User: The site I want to bind has an awkward chemistry. Alanines and isoleucines make a greasy strip along a helix, but arginines, an aspartate and a glutamine sit close by, and loops with prolines border it. A binder has to cover the grease without stranding the charges. The target is the bifunctional hydroxymethylpyrimidine kinase/phosphomethylpyrimidine kinase from Planctomycetaceae, possibly one domain of it, and the binder is a 73-residue minibinder.
Target sequence: MILVAGVSPAWQQIMEFDGIATGEVNRARCVTWCASGKVLNVALALRSLTARFPSGSVCHPHVMSLLGGWSGAAIQSELDALGLASTWLQVDVPTRVCTTLLDAGQAVTTELIENSGHIDLSLAREFQDLVIDQARSAEFVVLTGSIPANFPDTWYAELLEQIRAPVLLDFRGPQLRACLPHRPRVVKPNREELAATVGRSLPTRDDVLTAMRELNTLGADWVVVSGGPEEILVTSANDFRAVQPPVVDNVVNPIGCGDCLAAGIALGLTRGDDLWASLAIGIQAATDNVQQLLPARCQSIEP
Starting binder sequence: MLLVKFKGGNSAILDDDEVEEIREYYSRFPLLVEDRSDRMMVRLYLMFFGREFAEKHGLSPDDDLEVVEVIEL

Computed backbone of the complex, before any changes:
């Protein structure tokens, strides 16, 4: 299976408006709730991409995360109804709520993000042990999302010491740097995440490419830097390619596009495709996602 | 025309109109410029539109539609 693990799921509120006026009372035209956050979006995208695969396929996702309270129960209910294979560690506080504001009048999206609360380090270790145990059966592992501020910078790197499967990493900063010596197969930052990882501003394309090559030298096999509608940059020790994603006329909700990109890459590599064929899967999944209201539900391919 | 063979042992024949629709859909995906093989395009198409494809070609939803070979007729 493809294991997807992280500690920052979200109960997502999506509010649609004809227009938003700051400082005024604003009334949504429609409100939708769904499971989200990087970890759940990657797993949901993989579920959609593998929906027609045989039940014994090694490509089916298994998601692992932390859930708590009423919002955690809502996430679990939705994912159980979708048949997504999962292992949850229960926490005492409610799973964070994130709110997406879709302003049709200005054609903009605004995110209101609740940060994850304090998590006891004994619970953090218990989760590591569960992930390591499940990873023994994995063909590929995706580690994604931020960790609480009280976690050591080595928290993800400690997992990689025990994981033999190839990994895709989708996070940033000192936590990502600590993972590089373990030779991750793919690291997938956006430009801001890359800058945070190398600890400096990257104002030019050449600065971005230099930083990407630094990550390759430090241990990443492949570095994939996304920029939304802008070109995707890809480097290894010996290769470089820039890829312009397709223009999308019907933009509905861009949330989850990076997670769909990660899911497609993980799927392609698990199937034995090279990085370029795997990236093609990810770009098409992200293209489908941006035209949908619900993140990562890839509705053109769901039953 | 293309003959598409699947891992599960089934096959499908894609007429010229269906092949042209697939090629035109993927013409906007620059990643496929170097690997514009019909096999690659059909694999991606079936990943995203495989349910409609299976229905159109009289294939079961339980069939393994992993593409193993594409032959130009």
């Amino acid at each position: 299976m493809i294991l997807v693990a992280g500690v920052s799921p979200a109960w997502q509120q999506i509010m649609e408006f004809d227009g938003i006026a700051t400082g005024e009372v604003n009334r949504a035209r429609c409100v939708t709730w769904c499971a989200s956050g990087k970890v759940l979006n990657v797993a949901l995208a993989l579920r959609s991409l593998t929906a027609r695969f045989p039940s014994g396929s090694v490509c089916h996702p298994h998601v692992m995360s932390l859930l708590g309270g009423w919002s955690g129960a809502a996430i679990q209910s939705e994912l159980d109804a979708l048949g997504l294979a999962s292992t949850w560690l229960q926490v005492d506080v409610p799973t964070r709520v994130c709110t997406t504001l879709l302003d049709a009048g200005q054609a903009v999206t605004t995110e209101l993000i609740e940060n994850s609360g304090h998590i006891d380090l004994s619970l953090a270790r218990e989760f590591q042990d569960l992930v390591i145990d499940q990873a023994r059966s994995a063909e590929f592992v995706v580690l994604t999302g931020s960790i609480p501020a009280n976690f050591p910078d080595t928290w993800y790197a400690e997992l990689l010491e025990q994981i033999r499967a190839p990994v895709l990493l989708d996070f940033r900063g000192p936590q990502l740097r600590a993972c590089l010596p373990h030779r991750p197969r793919v690291v997938k930052p956006n430009r801001e995440e890359l800058a945070a990882t190398v600890g400096r501003s990257l104002p030019t394309r050449d600065d971005v490419l230099t930083a990407m090559r630094e990550l390759n030298t430090l241990g990443a096999d492949w570095v994939v830097v996304s920029g939304g509608p802008e070109e995707i940059l890809v480097t290894s020790a010996n290769d470089f390619r820039a890829v312009q994603p397709p223009v999308v006329d019907n933009v509905v909700n861009p949330i989850g596009c990076g997670d769909c990109l990660a899911a497609g890459i993980a799927l392609g590599l698990t199937r034995g495709d090279d990085l370029w064929a795997s990236l093609a899967i990810g770009i098409q999944a992200a293209t489908d996602n941006v035209q949908q209201l619900l993140p990562a539900r890839c509705q053109s391919i769901e039953p | 025309m293309l003959l598409v063979k699947f891992k599960g042992g089934n096959s499908a024949i894609l007429d010229d109109d269906e092949v042209e629709e697939i090629r035109e859909y993927y013409s906007r995906f620059p990643l496929l410029v170097e690997d514009r093989s019909d096999r690659m395009m059909v694999r991606l198409y079936l990943m995203f539109f495989g349910r409609e494809f299976a229905e159109k070609h009289g294939l079961s939803p339980d069939d393994d539609l992993e593409v193993v070979e594409v032959i130009e007729l």
How does the starting design meet this surface?

Reply: Keep one caution in mind: the structures and the binding effects here all come from computation, and none has been measured.

In the starting model, the binder's second helix carries much of the interface. Its L44 and M47 lie against the target's I281, M47 also reaches L49 and L267, and F48 sits among L49, Q284, A285 and I301. The loop before that helix adds F29 and L31, which cover V243, P246, A280 and I283. Charge is handled at the edges: binder E34 forms a salt bridge with target R241, and binder R43 forms one with D273.

User: Take a first candidate with three substitutions, R28Q/M40R/E66Q. How does it compare?

Reply: Predicted binding is weaker, so the starting design remains the working design. M40 rests on the target's A277, while R28 lies loosely near P246 and V247, and E66 loosely near R271. The model finds no reliable placement for the candidate, so there are no new contacts to read. A likely problem is M40R, which brings a positive charge to a spot where a greasy side chain met an alanine. E66Q also removes a negative charge near an arginine, and the three effects can't be separated.

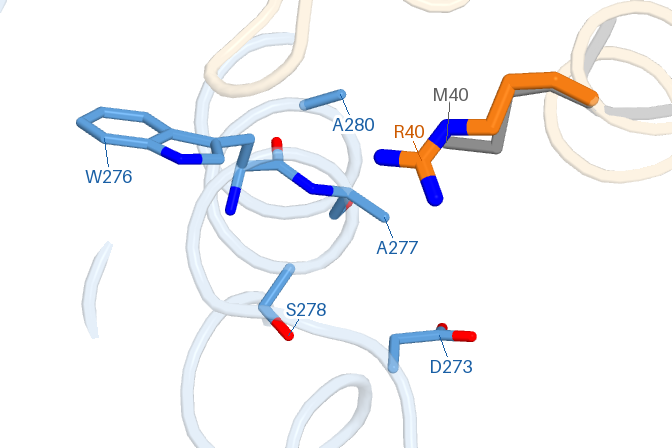
M40R, with the old side chain in gray, the new one in orange and target residues including D273, W276, A277 and A280 in blue, the variant being laid onto the earlier design's pose. Dashes in these pictures mark polar contacts in a single prediction; the text goes by what most predictions agree on, which may be fewer bonds.

User: Next, F29Y/L31H, both in the loop between the helices. What do they do?

Reply: Predicted binding is far weaker, and neither substitution is kept. F29 covers P246, I283 and Q284, and L31 sits among V243, L279, A280 and I283. With both changed, the model no longer places the binder dependably. Both substitutions add polarity to a mostly greasy patch, which may be the cost, but the pair doesn't show which one matters more.

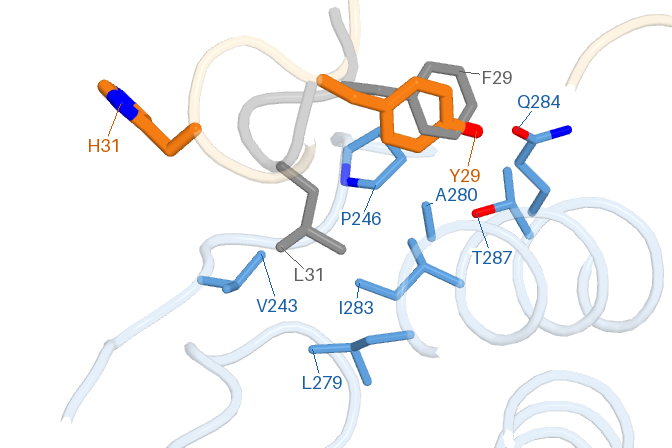
L31H and F29Y, drawn with target residues V243, P246, L279, A280, I283, Q284 and T287.

User: What if L31H is combined with M47V and L59I instead, leaving F29 alone?

Reply: This time predicted binding is stronger, and L31H/M47V/L59I all enter the working design. The modelled pose shifts. H31 gives up the greasy contacts of L31 and is only loosely near R241. V47, smaller than methionine, keeps I281 but loses L49 and L267. Residue 59 has no steady target contact before or after. Elsewhere, F29 now meets A280, L32 meets V243, and the backbone of R43 hydrogen-bonds to R271, while Y26 loses its hydrogen bond to Q284.

The new contacts may offset the lost ones, but they don't reveal which substitution helps. They do show that histidine at 31 is tolerable in this company.

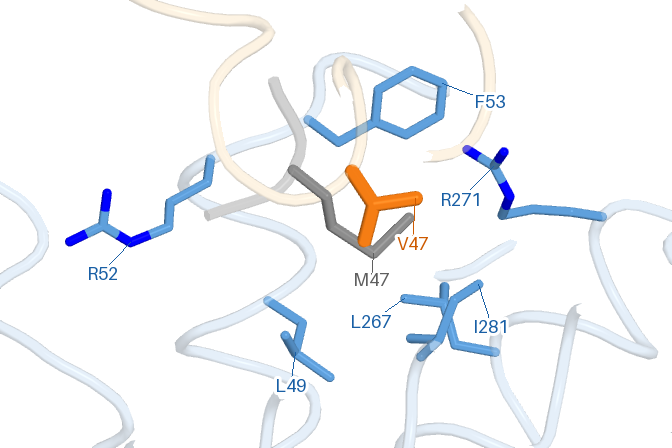
M47V, drawn with target residues L49, R52, F53, L267, R271 and I281.

User: Now a single substitution on that design, L32I. Same atoms, different branching. Does it matter?

Reply: It does: predicted binding is stronger, and I32 is carried forward. The backbone hydrogen bond from residue 32 to R241 is unchanged, and the side chain still touches V243, W276 and L279, though it loses A280. Further along, F49 picks up S300. Isoleucine keeps the greasy character this spot had, but the contacts don't really explain why it does better than leucine.

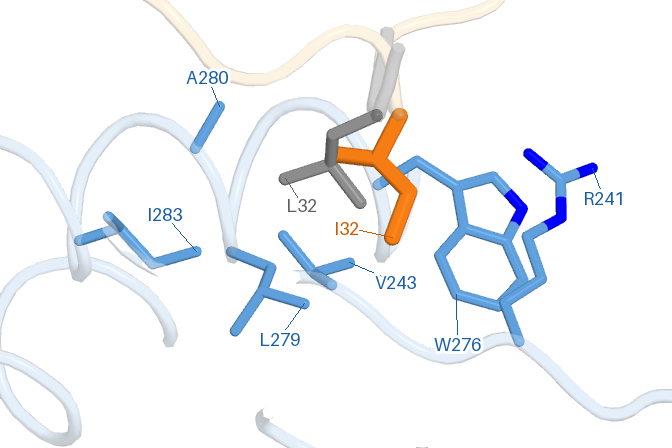
L32I, drawn with target residues R241, V243, W276, L279, A280 and I283.

User: Turn to the second helix and the loop after it: L46D/F49I/D63N. What happens?

Reply: Predicted binding is far weaker, so the working design doesn't change. L46 sits against the target's F53, F49 covers S300 and P303, and D63 is only loosely near P54. The candidate has no dependable modelled pose. Aspartate would set a charge against an aromatic ring, and isoleucine would remove an aromatic ring from the S300 and P303 edge. Either could hurt, and the combination can't say how much each contributes.

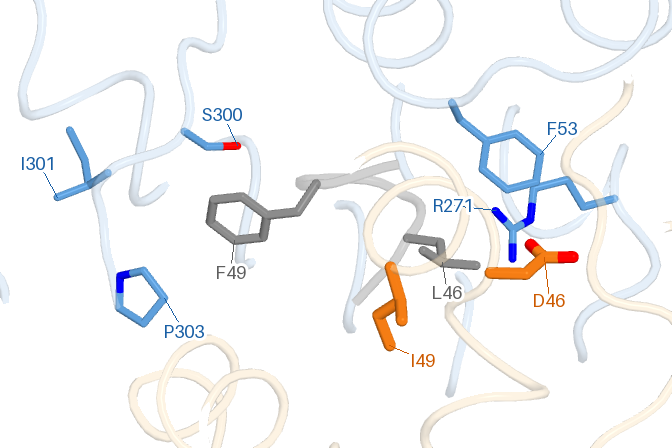
F49I and L46D, laid onto the earlier design's pose, with target residues F53, R271, S300, I301 and P303.

User: And R28N/F49V, which leaves L46 in place?

Reply: Again predicted binding is far weaker, and both substitutions are dropped. In the working design R28 lies against P303, and F49 covers S300 and P303. Both candidate side chains are smaller, so less cover for that proline edge is a reasonable inference. With no reliable pose, the blame can't be divided between them.

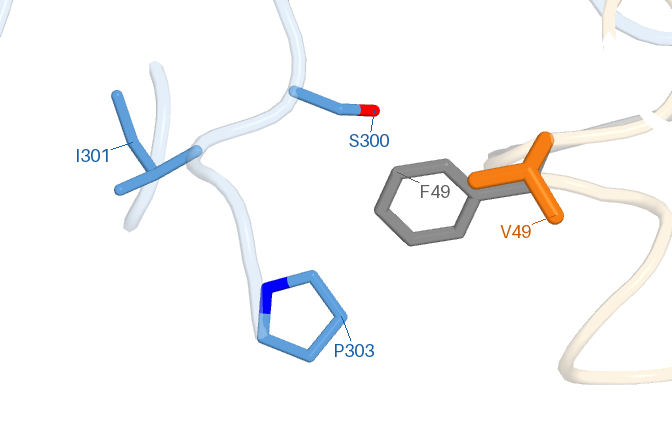
F49V, laid onto the earlier design's pose, with target residues S300, I301 and P303.

User: Then L46I by itself. It stays greasy and keeps its size, so how does it fare?

Reply: Predicted binding is far weaker even so, and L46 stays. Its one listed partner is F53, and the candidate again lacks a trustworthy pose. Since greasiness and size barely change, the position seems sensitive to side-chain shape. That is an inference from the substitution itself, because there are no new contacts to confirm it.

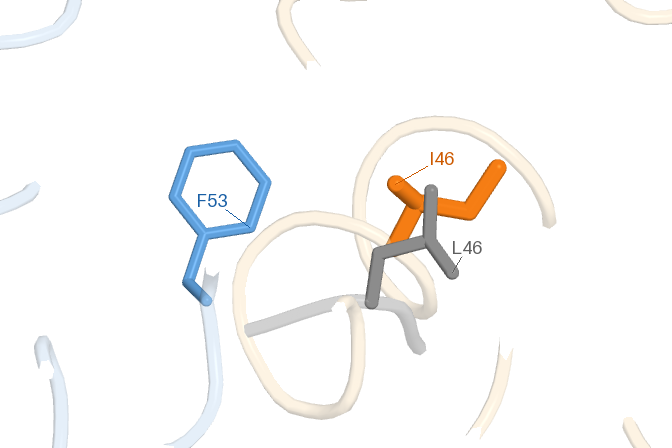
L46I, laid onto the earlier design's pose, with target residue F53.

User: Consider E34D/L44F: a shorter acid facing R241, and an aromatic ring facing I281. What is the result?

Reply: Predicted binding is stronger, and D34 and F44 both join the working design. D34 keeps the salt bridge with R241 and is no longer close to the like-charged D274. F44 keeps I281 and adds A280, as a larger greasy side chain plausibly would. Around them, Y25 gains a hydrogen bond to Q284, the R28 side chain gains one to the backbone of P303, and I32 regains A280. M40 loses A277. The two substitutions came together, so their shares of the gain are unknown.

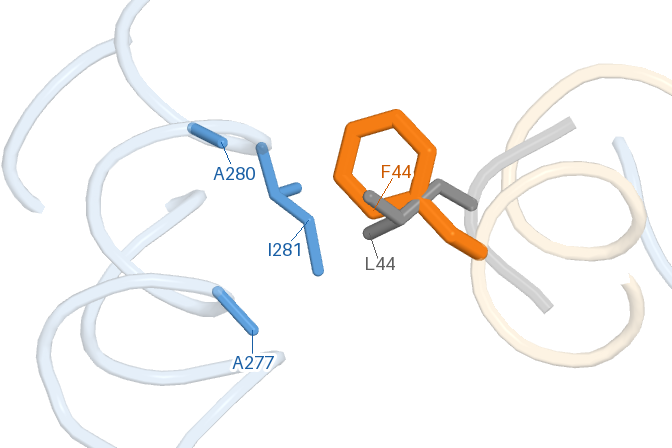
L44F, drawn with target residues A277, A280 and I281.

User: Next is V33I/L65M. Both stay greasy. Any effect?

Reply: Yes, predicted binding is stronger, and both are carried forward. V33 touches A277, and I33 touches A277 and A280. M65 holds the same contact with P54 that L65 had. The extra reach of isoleucine over the alanines is the visible difference, so it may help, although M65 could contribute in a way the contacts don't show.

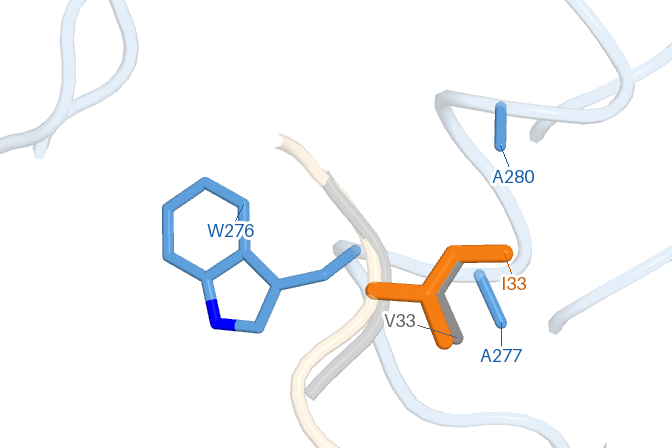
V33I, drawn with target residues W276, A277 and A280.

User: F48 is at the heart of the second helix's contacts. What does F48Y do, given that it only adds a hydroxyl?

Reply: Predicted binding is far weaker, so F48 stays. The contact list alone would mislead you here. Y48 still touches L49, I281, Q284 and I301, adds R52, and its side chain hydrogen-bonds to the backbone of I281 and A285. What goes missing is the hydrogen bond from residue 48's backbone to R52, along with Y25's bond to Q284. Placing a polar hydroxyl in a largely greasy pocket may cost more than its new bonds return, but the contacts don't settle it.

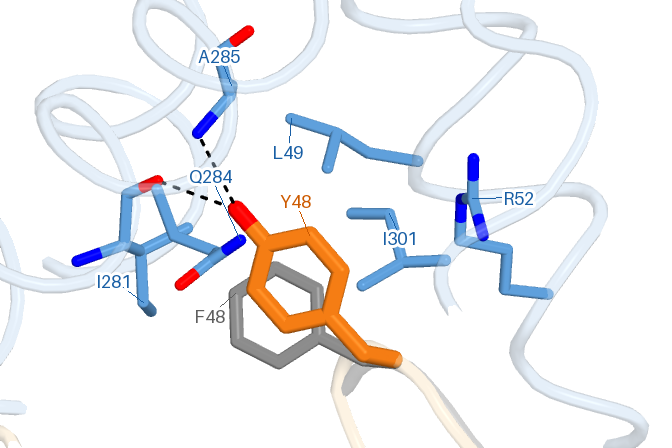
F48Y, drawn with target residues L49, R52, I281, Q284, A285 and I301.

User: Try I32A/V47K/R51V, which changes size, charge and polarity at once. Where does that lead?

Reply: Predicted binding is far weaker, and none of the three is kept. The binder is modelled in a different pose. I32 had V243, A280 and a backbone bond to R241, whereas A32 is only loosely near W88, L89 and E126. V47 had I281, whereas the K47 side chain bonds to the backbone of S86. R51 had side-chain hydrogen bonds to the backbone of A51 and F53, and V51 has no steady target contact. Valine can't make such side-chain hydrogen bonds, and alanine offers little greasy surface, so several losses may add up.

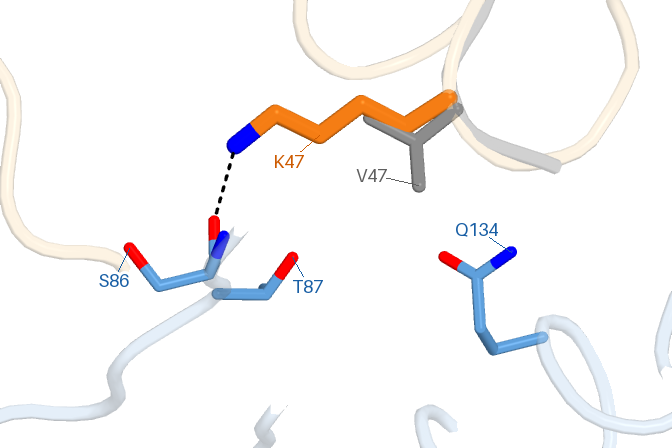
V47K, with the old binder laid onto the new pose and target residues S86, T87 and Q134 drawn.

User: What about F29Y/R51K? Lysine at least keeps the positive charge.

Reply: Predicted binding is far weaker here too, and F29 and R51 remain. Y29 actually gains contacts, touching P246, A280, I283 and Q284 and hydrogen-bonding to Q284. K51 keeps its backbone-to-backbone bond with R52 but loses the side-chain bonds to the backbone of A51 and F53, and its contact with F53. Y25 also loses its bond to Q284, and F48 and F49 both lose I301. Charge alone may not replace what arginine does at 51, though F29Y can't be cleared of blame.

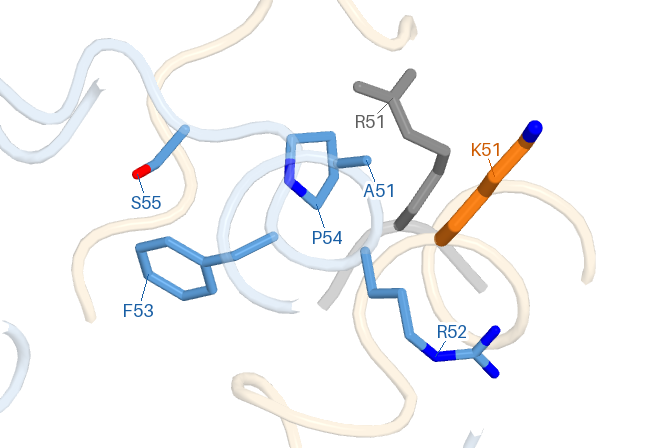
R51K, drawn with target residues A51, R52, F53, P54 and S55.

User: Now E21K/F49Q/D64Q. Can a polar side chain work at 49?

Reply: Not in this combination: predicted binding is far weaker, and the working design stands. F49 covers I301, E302 and P303, while Q49 swaps all three for a hydrogen bond to S300. E21 and D64 make only loose contacts to begin with, and their replacements do no better. F48 also loses I301 and its backbone bond to R52. Losing greasy, aromatic cover at 49 is a plausible cause, but not an isolated one.

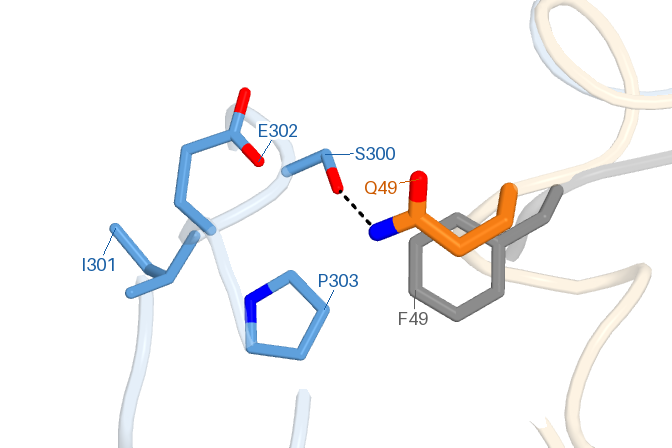
F49Q, drawn with target residues S300, I301, E302 and P303.

User: And K56R/P61D, near the end of the second helix and in the loop beyond?

Reply: Predicted binding is far weaker, and neither is kept. Residue 56 has no steady target contact with either side chain. P61 hydrogen-bonds to S55 through its backbone, and D61 loses that link entirely. R51 also loses its contact with R52. Proline is rigid, so replacing it may let the loop leave its place, but this remains an inference from a double change.

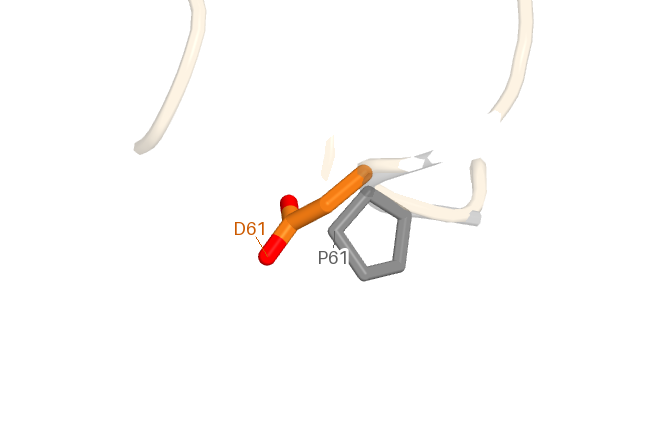
P61D, with the old binder laid onto the new pose and no target residue close enough to be drawn.

User: So which design comes out best?

Reply: It is the working design as it stood after V33I/L65M, carrying L31H/M47V/L59I, L32I, E34D/L44F and V33I/L65M. Its predicted binding is far stronger than that of the starting design.
Final binder sequence: MLLVKFKGGNSAILDDDEVEEIREYYSRFPHIIDDRSDRMMVRFYLVFFGREFAEKHGISPDDDMEVVEVIEL

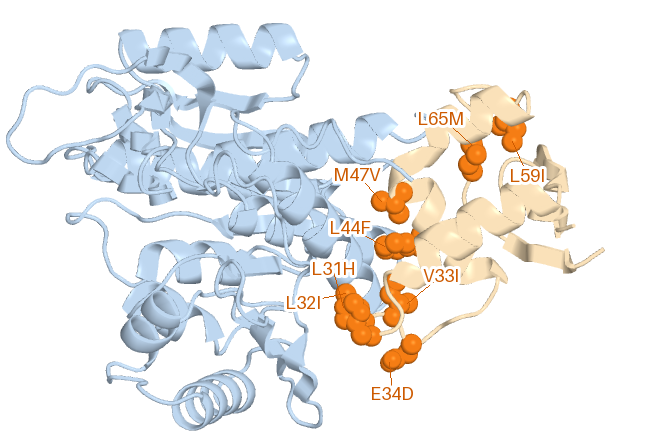
The whole final complex, with the target in pale blue, the binder in pale orange and the side chains that differ from the start as orange spheres.

User: What does this target want from a binder, then?

Reply: The predictions favor greasy side chains over the helical strip. Isoleucine at 32 and 33, phenylalanine at 44 and valine at 47 cover parts of V243, A277, A280 and I281. Only L32I was tested alone, so the other preferences are less certain.

Keep phenylalanine at 48, where tyrosine alone is predicted to be far worse, and leucine at 46 against F53, where even isoleucine fails. Phenylalanine also looks best at 49, beside I301 and P303: isoleucine, valine and glutamine all did badly there, though always alongside other changes.

At the polar edges, the favored design pairs an acid at 34 with R241 and R43 with D273. It keeps arginine at 51 for the backbone of A51 and F53, and proline at 61 beside S55. The evidence for 51 and 61 comes from combined substitutions, so treat both as cautious advice.

Avoid putting charge or extra polarity into the greasy contacts without strong reason. H31 is a reminder that this isn't absolute, and Y48 that more modelled contacts don't guarantee stronger predicted binding.